# A helical minibinder for a Bacillus Cna B-type domain

The target is a Cna B-type domain-containing protein from Bacillus, and the sequence used here may represent a single domain of it.

Target sequence: TVDGTTITNTYKNTDKTEVSGKKVWDDNNAIDRPLSIKVDLLQNGKVIDTKEVSVATNWKYTFEKLRVYDANGVAYKYEVKEQPVAGYKSEVNGYDITNTKIKDDPKDPST

Starting binder sequence: SLEKKIMKLIRQLMKLIKILMKFMKALKAKKEPDEELEETIANIAQWIIRIQKAIIKLIKELQAQNQ

The two are predicted to dock like this:
């Protein structure tokens, strides 16, 4: 052993966590807002799961039972990314996703 | 075109109505209150009303365009 403290950290390799967040639309209630979007879950930069987030989920999502540590006891980095949505700019803050409409000045709200 | 916008909104309205009916059936089957499901139903219903109003507005615009 290097140190008894190091051995203690190995017990956390089976710990589980979850990633949850909400989808926010900053589009002035644009009538052409899509009814659903897809959120990718990234583990150390690799997409490992995708969930649909929609009116049916009240624009909320959760990825459950995620491992906290890799095989070497190093914590995974979890991120989320929205698959592209036409006409919208997507910004992620933590696990919350906000879409802003790219066309700010349409002749009617649906464009 | 206005016609394409109207048709897109009608398709979205039909999808929302199907979802609303499914959720109302699920709420009716619950033995206990479910505030999150009730909030979701209310939000879907509110969006349905917005789409209905938008369709009516676009139909009026199409009629005026044909004058």

The site consists mostly of two target loop segments. One runs from Asn29 to Leu35 and includes Ile31, Asp32 and Arg33. The other holds Val55, Ala56 and Asn58, and leads into a strand carrying Lys60. The binder meets both segments with its two helices.

All structures and changes in binding described here come from computation, not experiment. Each step mutates the parent sequence, meaning the best design so far, and only a predicted improvement replaces it.

## The two helices against the loops

Step 1 sets W47F against the parent sequence, and predicted binding is worse. On binder helix 2, Trp47 rests against target Asn29 and Arg33, whereas the smaller Phe47 meets Ile31 instead. In this background, the broader indole ring may span the loop better. Trp47 stays.

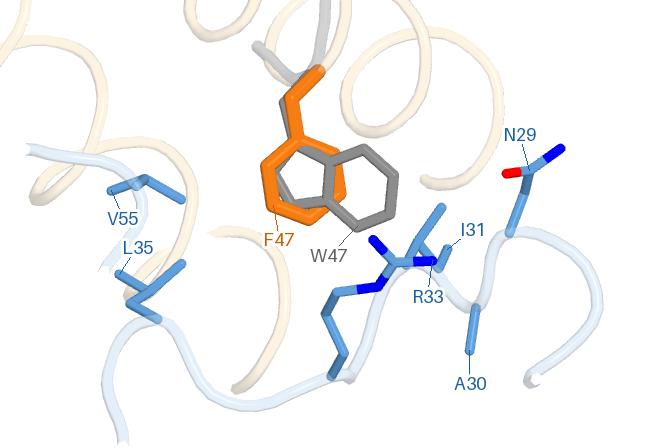
W47F, with the old side chain in gray, the new one in orange and target residues, including Asn29, Ile31 and Arg33, in blue. These views use one predicted model apiece and draw its polar contacts as dashes; the text counts only contacts that most of the models share.

Step 2 combines K8R, F23L and A54G, and by the model's reckoning this variant is a stronger binder than the parent sequence. On helix 1, Lys8 grazes target Asp32, while Arg8 brushes the target's tail from Lys107 to Ser110. Leu23 and, on helix 2, Gly54 reduce the earlier packing on target Ala56 and Ile31, respectively, to a light touch.

Elsewhere, binder Leu9 and Gln12 gain contact with target Asp32, and Gln12 adds a hydrogen bond to the Ile31 backbone. Binder Leu16 leaves target Val55, and Trp47 leaves Asn29. Smaller side chains may let the helices settle differently, though no single mutation can be credited. All three carry forward.

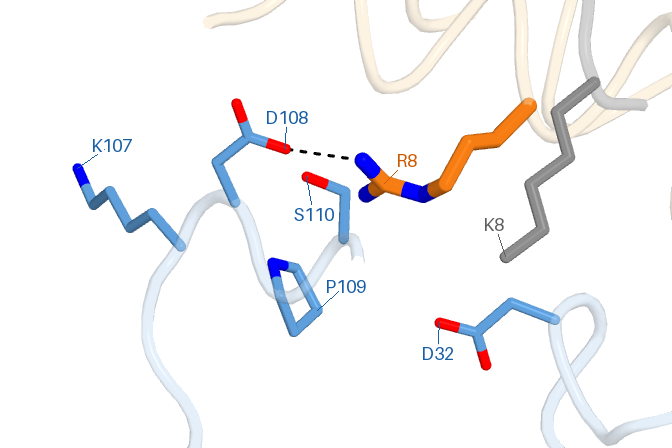
K8R with target Asp32 and Lys107 to Ser110.

Step 3 is I10T, and should it be adopted, the target is expected to be held about as tightly as before. Neither side chain makes lasting target contact from this helix 1 position, which probably explains the indifference. Ile10 stays.

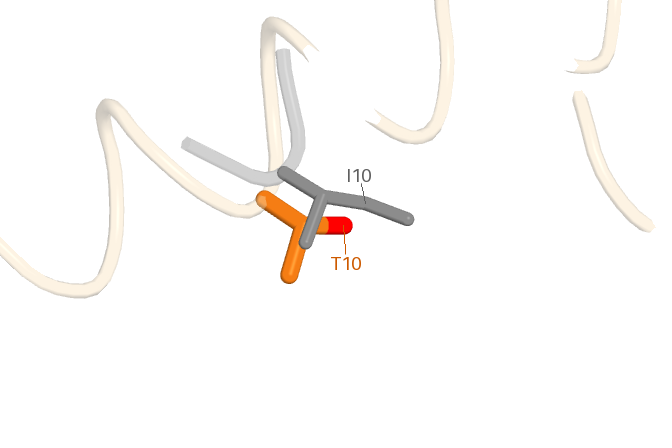
I10T, with no target residue near enough to draw.

In step 4, with R8Q, E36R and R50N, computed binding comes out far weaker than for the parent sequence. Gln8 gives up the faint contact with the target's tail. On helix 2, Glu36 forms a salt bridge with target Lys60, which the positive Arg36 cannot replace. Arg50 lies against target Asn29, while the shorter Asn50 only skims Ile31. Binder Ile19 also loses target Ala56. The charge reversal is a plausible cause but is not isolated, and the set is dropped.

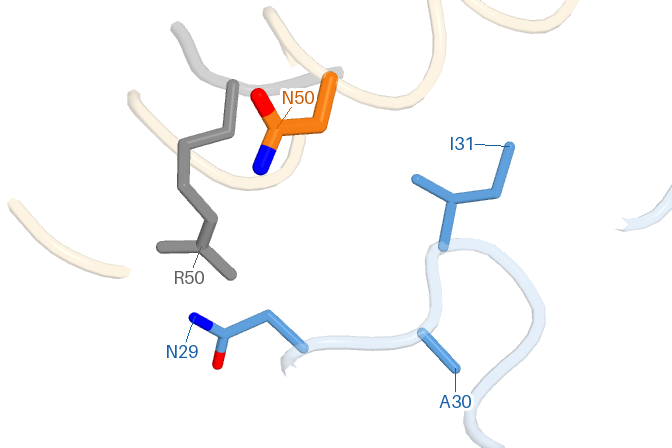
R50N with target Asn29, Ala30 and Ile31.

## Around target Ile31 and Leu35

Step 5 brings K4R, Q12N and W47L, together predicted to be beneficial for binding. Binder position 4 stays clear of the target with either residue. Gln12 hydrogen bonds to the backbone of target Ile31 and Arg33 and contacts Asp32 and Leu35, but the shorter Asn12 keeps only Leu35. Trp47, by now hydrogen bonded to the Ile31 backbone and lying against target Arg33, Leu35 and Val55, becomes a leucine that merely grazes Val55.

Binder Leu16 regains target Val55, but with so much lost, the contacts do not explain the improvement. All three mutations enter the parent sequence.

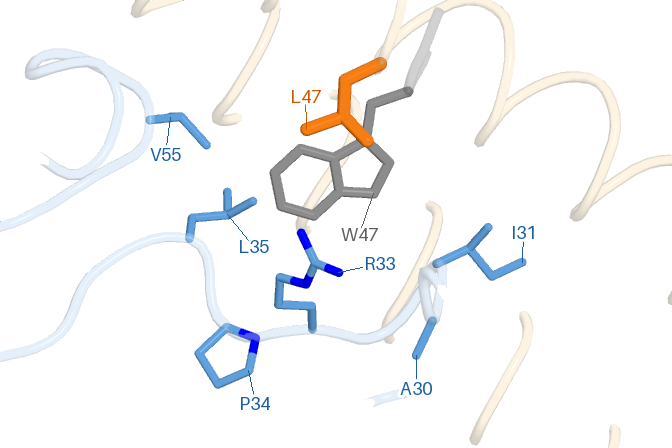
W47L with target residues including Ile31, Arg33, Leu35 and Val55.

Step 6 compares L9H with the parent sequence, and the prediction is far worse. Leu9, on helix 1, sits against target Ile31 and Asp32, and with His9 the binder cannot be placed reliably. A polar, flat imidazole is probably a poor substitute for leucine beside the aliphatic Ile31. Leu9 is kept.

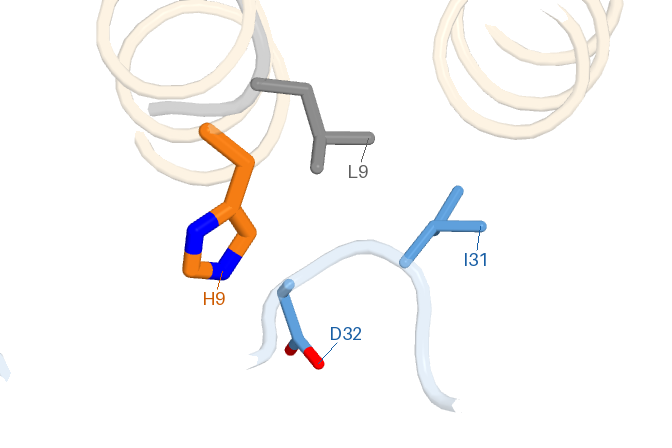
L9H, laid onto the parent's pose, with target Ile31 and Asp32.

## Toward target Val55, Ala56 and Asn58

Step 7 makes R4Y, L23A and E39G, giving what the model reckons a weaker binder than the parent sequence. Tyr4 reaches target Asp108, where Arg4 has no steady partner. Ala23 and Gly39 lose the light contacts that Leu23 and Glu39 make with target Ala56 and Asn58. Binder Leu16 leaves target Val55, and Arg50 loses a hydrogen bond to target Asn29. These losses may outweigh the new contact, and glycine may also loosen helix 2. None is retained.

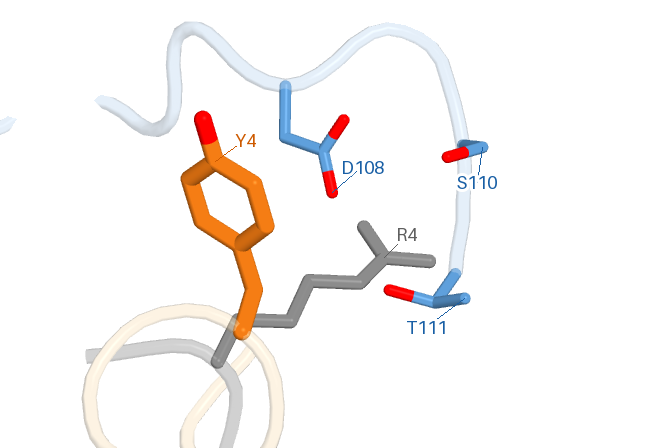
R4Y with target Asp108, Ser110 and Thr111.

Step 8 tries K15L, E39Y and I44T, and if they are adopted, the target is predicted to be held more weakly. Leu15 contacts target Leu35 as Lys15 does, and Tyr39 lies more fully against target Asn58 than Glu39. Thr44 keeps the contact of Ile44 with target Val55. No lost contact explains the result, although a hydroxyl beside nonpolar Val55 could be costly. The parent sequence stands.

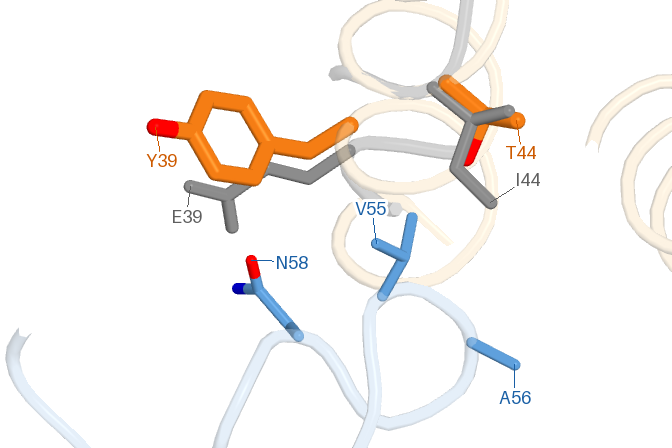
I44T and E39Y with target Val55, Ala56 and Asn58.

## Across both loop segments

In step 9, with L23M, R50Y and I51K, modelled binding comes out about equal to that of the parent sequence. Met23 sits closer to target Ala56 than Leu23. Tyr50 preserves the packing and backbone hydrogen bond that Arg50 makes with target Asn29, but not the bond to its side chain. Lys51 hydrogen bonds to the backbone of target Ile31, a residue Ile51 only brushes. Binder Asn12 loses target Leu35. Gains and losses seem to cancel, and the set is not kept.

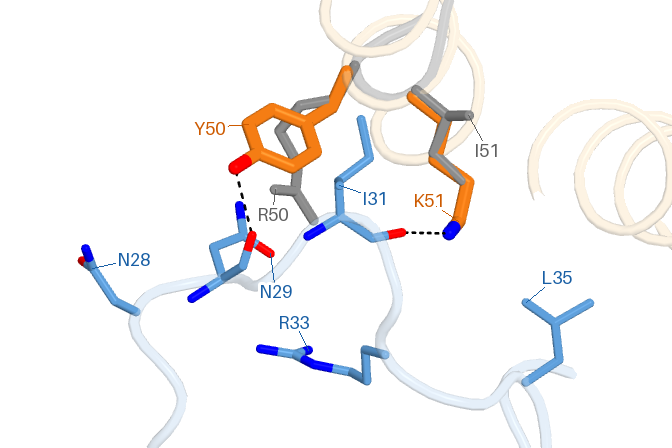
R50Y and I51K with target residues including Asn29, Ile31 and Arg33.

Step 10 introduces K5I, L9Y and T40E, predicted to be severely detrimental to binding. In the parent, Lys5 contacts target Asp32, Leu9 covers Ile31 and Asp32, and Thr40 on helix 2 meets target Ala56. The variant has no dependable bound arrangement, so its contacts are unknown. Replacing Leu9 with a polar ring echoes step 6, though the other mutations may contribute. All are discarded.

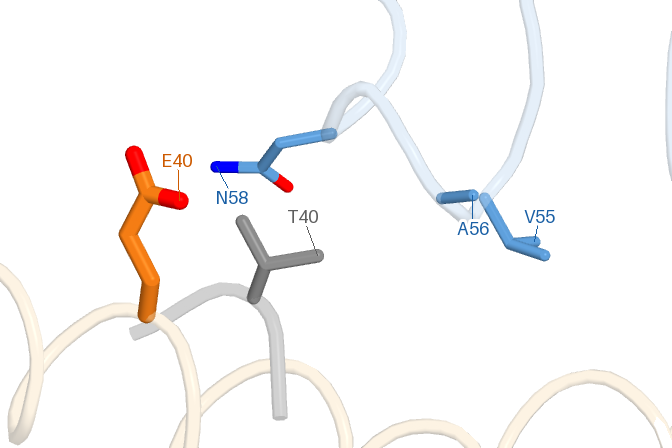
T40E, laid onto the parent's pose, with target Val55, Ala56 and Asn58.

Step 11 sets L47F against the parent sequence, and predicted binding is better. Where Leu47 hardly reaches target Val55, Phe47 lies against target Ile31 and Arg33, and binder Ile51 also closes onto Ile31. Binder Arg50 loses a hydrogen bond to target Asn29 and approaches the like-charged Arg33, but the added packing apparently compensates.

Phenylalanine thus trails tryptophan in step 1 and beats leucine here. Both single mutations fit a preference for a broad aromatic surface, although tryptophan is untested in this background. Phe47 carries forward.

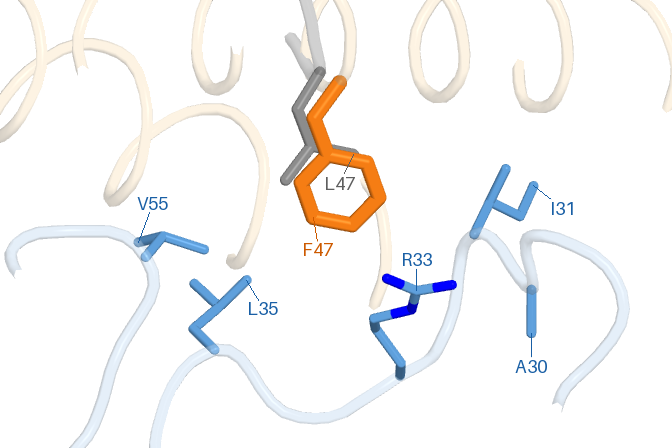
L47F with target residues including Ile31, Arg33 and Val55.

## The margins of helix 1

Step 12 is E3A, which the model rates about as good a binder as the parent sequence. Neither Glu3 nor Ala3 engages the target steadily, so this charge near the binder's N-terminus seems to matter little. Glu3 stays.

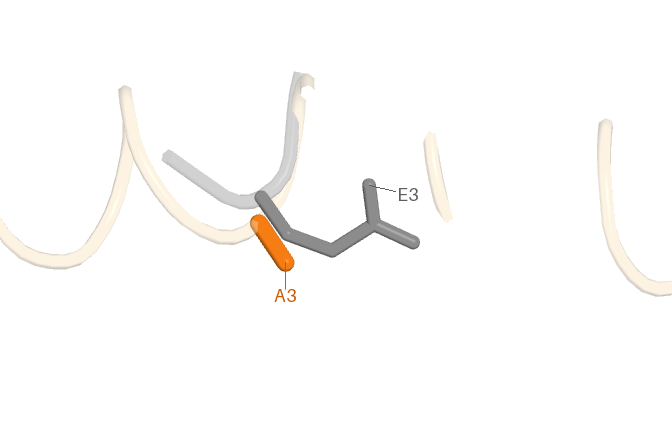
E3A, with no target residue close enough to show.

Step 13 joins I10T, K15E and I17Q, and should they be adopted, the expected hold on the target is about equally tight. Binder positions 10 and 17 have no lasting target contact before or after. Glu15 lies against target Leu35 just as Lys15 does, suggesting that this contact uses the side chain's carbon stem more than its charge. The parent sequence is unchanged.

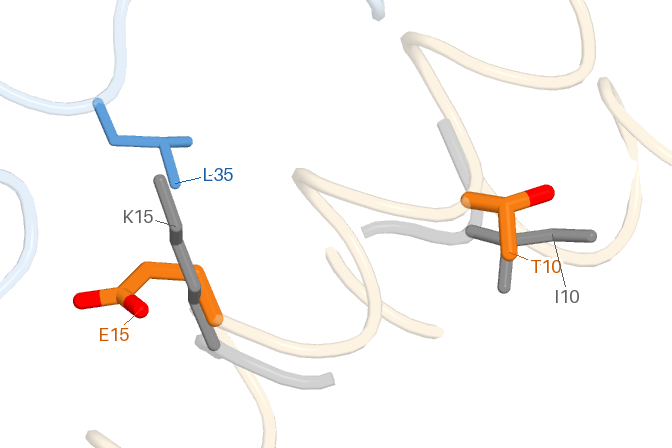
K15E and I10T with target Leu35.

## The middle of the binding face

In step 14, with L23F, R50Y and I51F, predicted binding comes out far weaker than for the parent sequence. Leu23 grazes target Ala56, while Arg50 and Ile51 rest on target Asn29 and Ile31. No trustworthy placement emerges for the variant. Phe23 occurs in the starting design and Tyr50 is tolerated in step 9, so crowding by Phe51, or by the rings together, is a reasonable guess. The set is dropped.

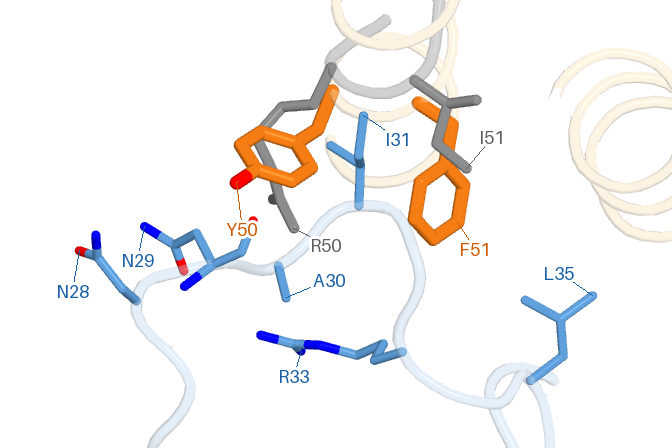
R50Y and I51F, laid onto the parent's pose, with target residues including Asn29, Ile31 and Arg33.

Step 15 tests I19F, I44M and F47E, which are computed to be strongly detrimental. Phe19 retains the contact of Ile19 with target Ala56, and Met44 adds Ala56 to the Val55 contact of Ile44. Glu47 meets target Val55, leaving Ile31 and Arg33. Binder Arg50 gains a hydrogen bond to the target Ala30 backbone, and binder Leu58 reaches Ile31.

However, binder Leu9 loses target Asp32, Leu16 loses Val55, and the salt bridge from Glu36 to target Lys60 breaks. A carboxylate in place of the ring may unsettle this largely nonpolar face, but its effect is not isolated. None is adopted.

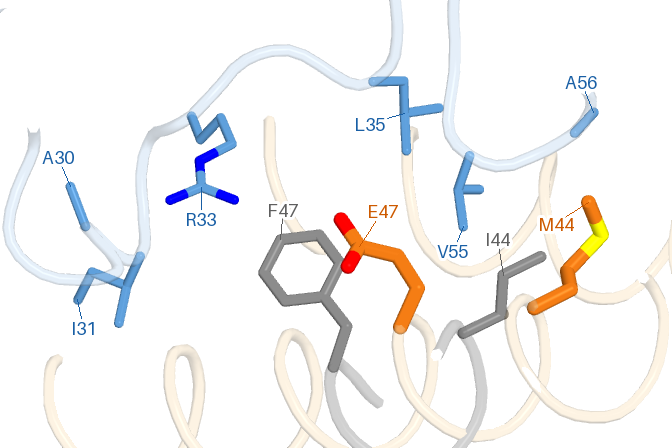
F47E and I44M with target residues including Ile31, Arg33, Val55 and Ala56.

Step 16 compares L16F, E39M and R50A with the parent sequence, and the prediction is far worse. Binder Leu16 bridges target Leu35 and Val55, Glu39 skims Asn58, and Arg50 rests on Asn29. The variant's position on the target is too uncertain to read. Phe16 may be too bulky between the loops, and Ala50 too short to reach Asn29. The parent sequence stands.

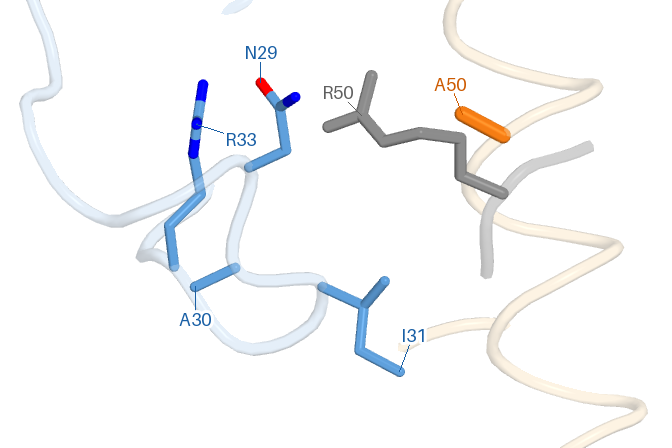
R50A, laid onto the parent's pose, with target Asn29, Ala30, Ile31 and Arg33.

## The polar edges at target Asp32, Asn58 and Lys60

Step 17 makes K5Y, E39S and I51M, by the model's reckoning about as good a binder as the parent sequence. Lys5 now only brushes target Asp32, whereas Tyr5 hydrogen bonds to it and lies against both Asp32 and Pro109. Ser39 keeps the faint contact with target Asn58, and Met51 preserves the packing on Ile31. Binder Phe47 loses target Arg33, perhaps offsetting the gains. The mutations are not carried forward.

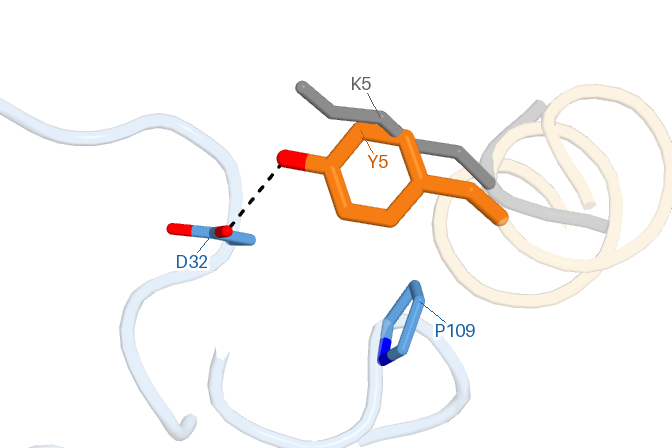
K5Y with target Asp32 and Pro109.

Step 18 tries N12M, E36Q and T40H, and if they are adopted, the target is predicted to be held far more weakly. Met12 contacts target Leu35 as Asn12 does. His40 keeps the contacts of Thr40 with target Ala56 and Asn58 and adds a hydrogen bond to the Val55 backbone. Binder Arg8 gains packing and a backbone hydrogen bond at target Asp32.

Yet neutral Gln36 forfeits the salt bridge to target Lys60, and binder Asn43 loses its hydrogen bond to target Asn58. Those two links may be worth more than the new ones. The set is discarded.

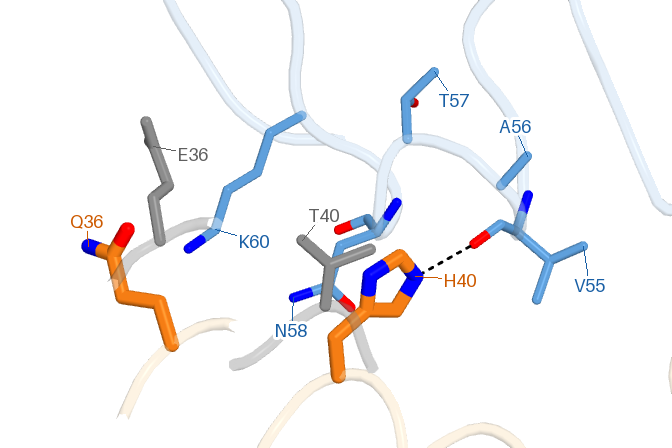
T40H and E36Q with target residues including Val55, Ala56, Asn58 and Lys60.

## The whole interface

The best design is the one from step 11. It differs from the start by K4R, K8R, Q12N, F23L, W47F and A54G, and is predicted to bind far better, with a confidently modelled interface.

Final binder sequence: SLERKIMRLIRNLMKLIKILMKLMKALKAKKEPDEELEETIANIAQFIIRIQKGIIKLIKELQAQNQ

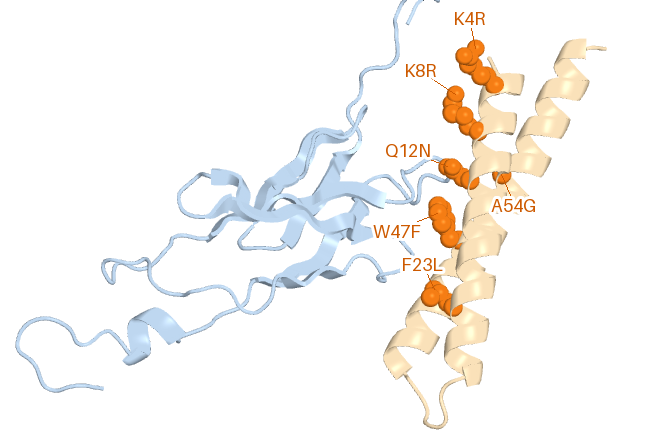
The final complex, with the target in pale blue, the binder in pale orange and side chains that differ from the start as orange spheres.

The predictions favor a nonpolar face spanning both target loops. Binder Leu9, an aromatic ring at 47 and Ile51 surround target Ile31, while binder Leu16, Ile19 and Ile44 cover target Leu35, Val55 and Ala56. The evidence is clearest at positions 9 and 47, which are tested by single mutations.

Around that face, the predictions favor an acid at binder position 36 for target Lys60, since every variant that loses this salt bridge fares far worse, though always with several mutations present. Binder Thr40 and Asn43 meet target Asn58, Arg50 meets Asn29, and Asn12 and Lys15 meet Leu35. Binder positions 3, 10 and 17 appear tolerant.

The predictions argue against a polar ring at binder position 9. On the less certain evidence of combined mutations, they also disfavor an acid at 47, a polar side chain at 44 and bulky rings at 16 or 51.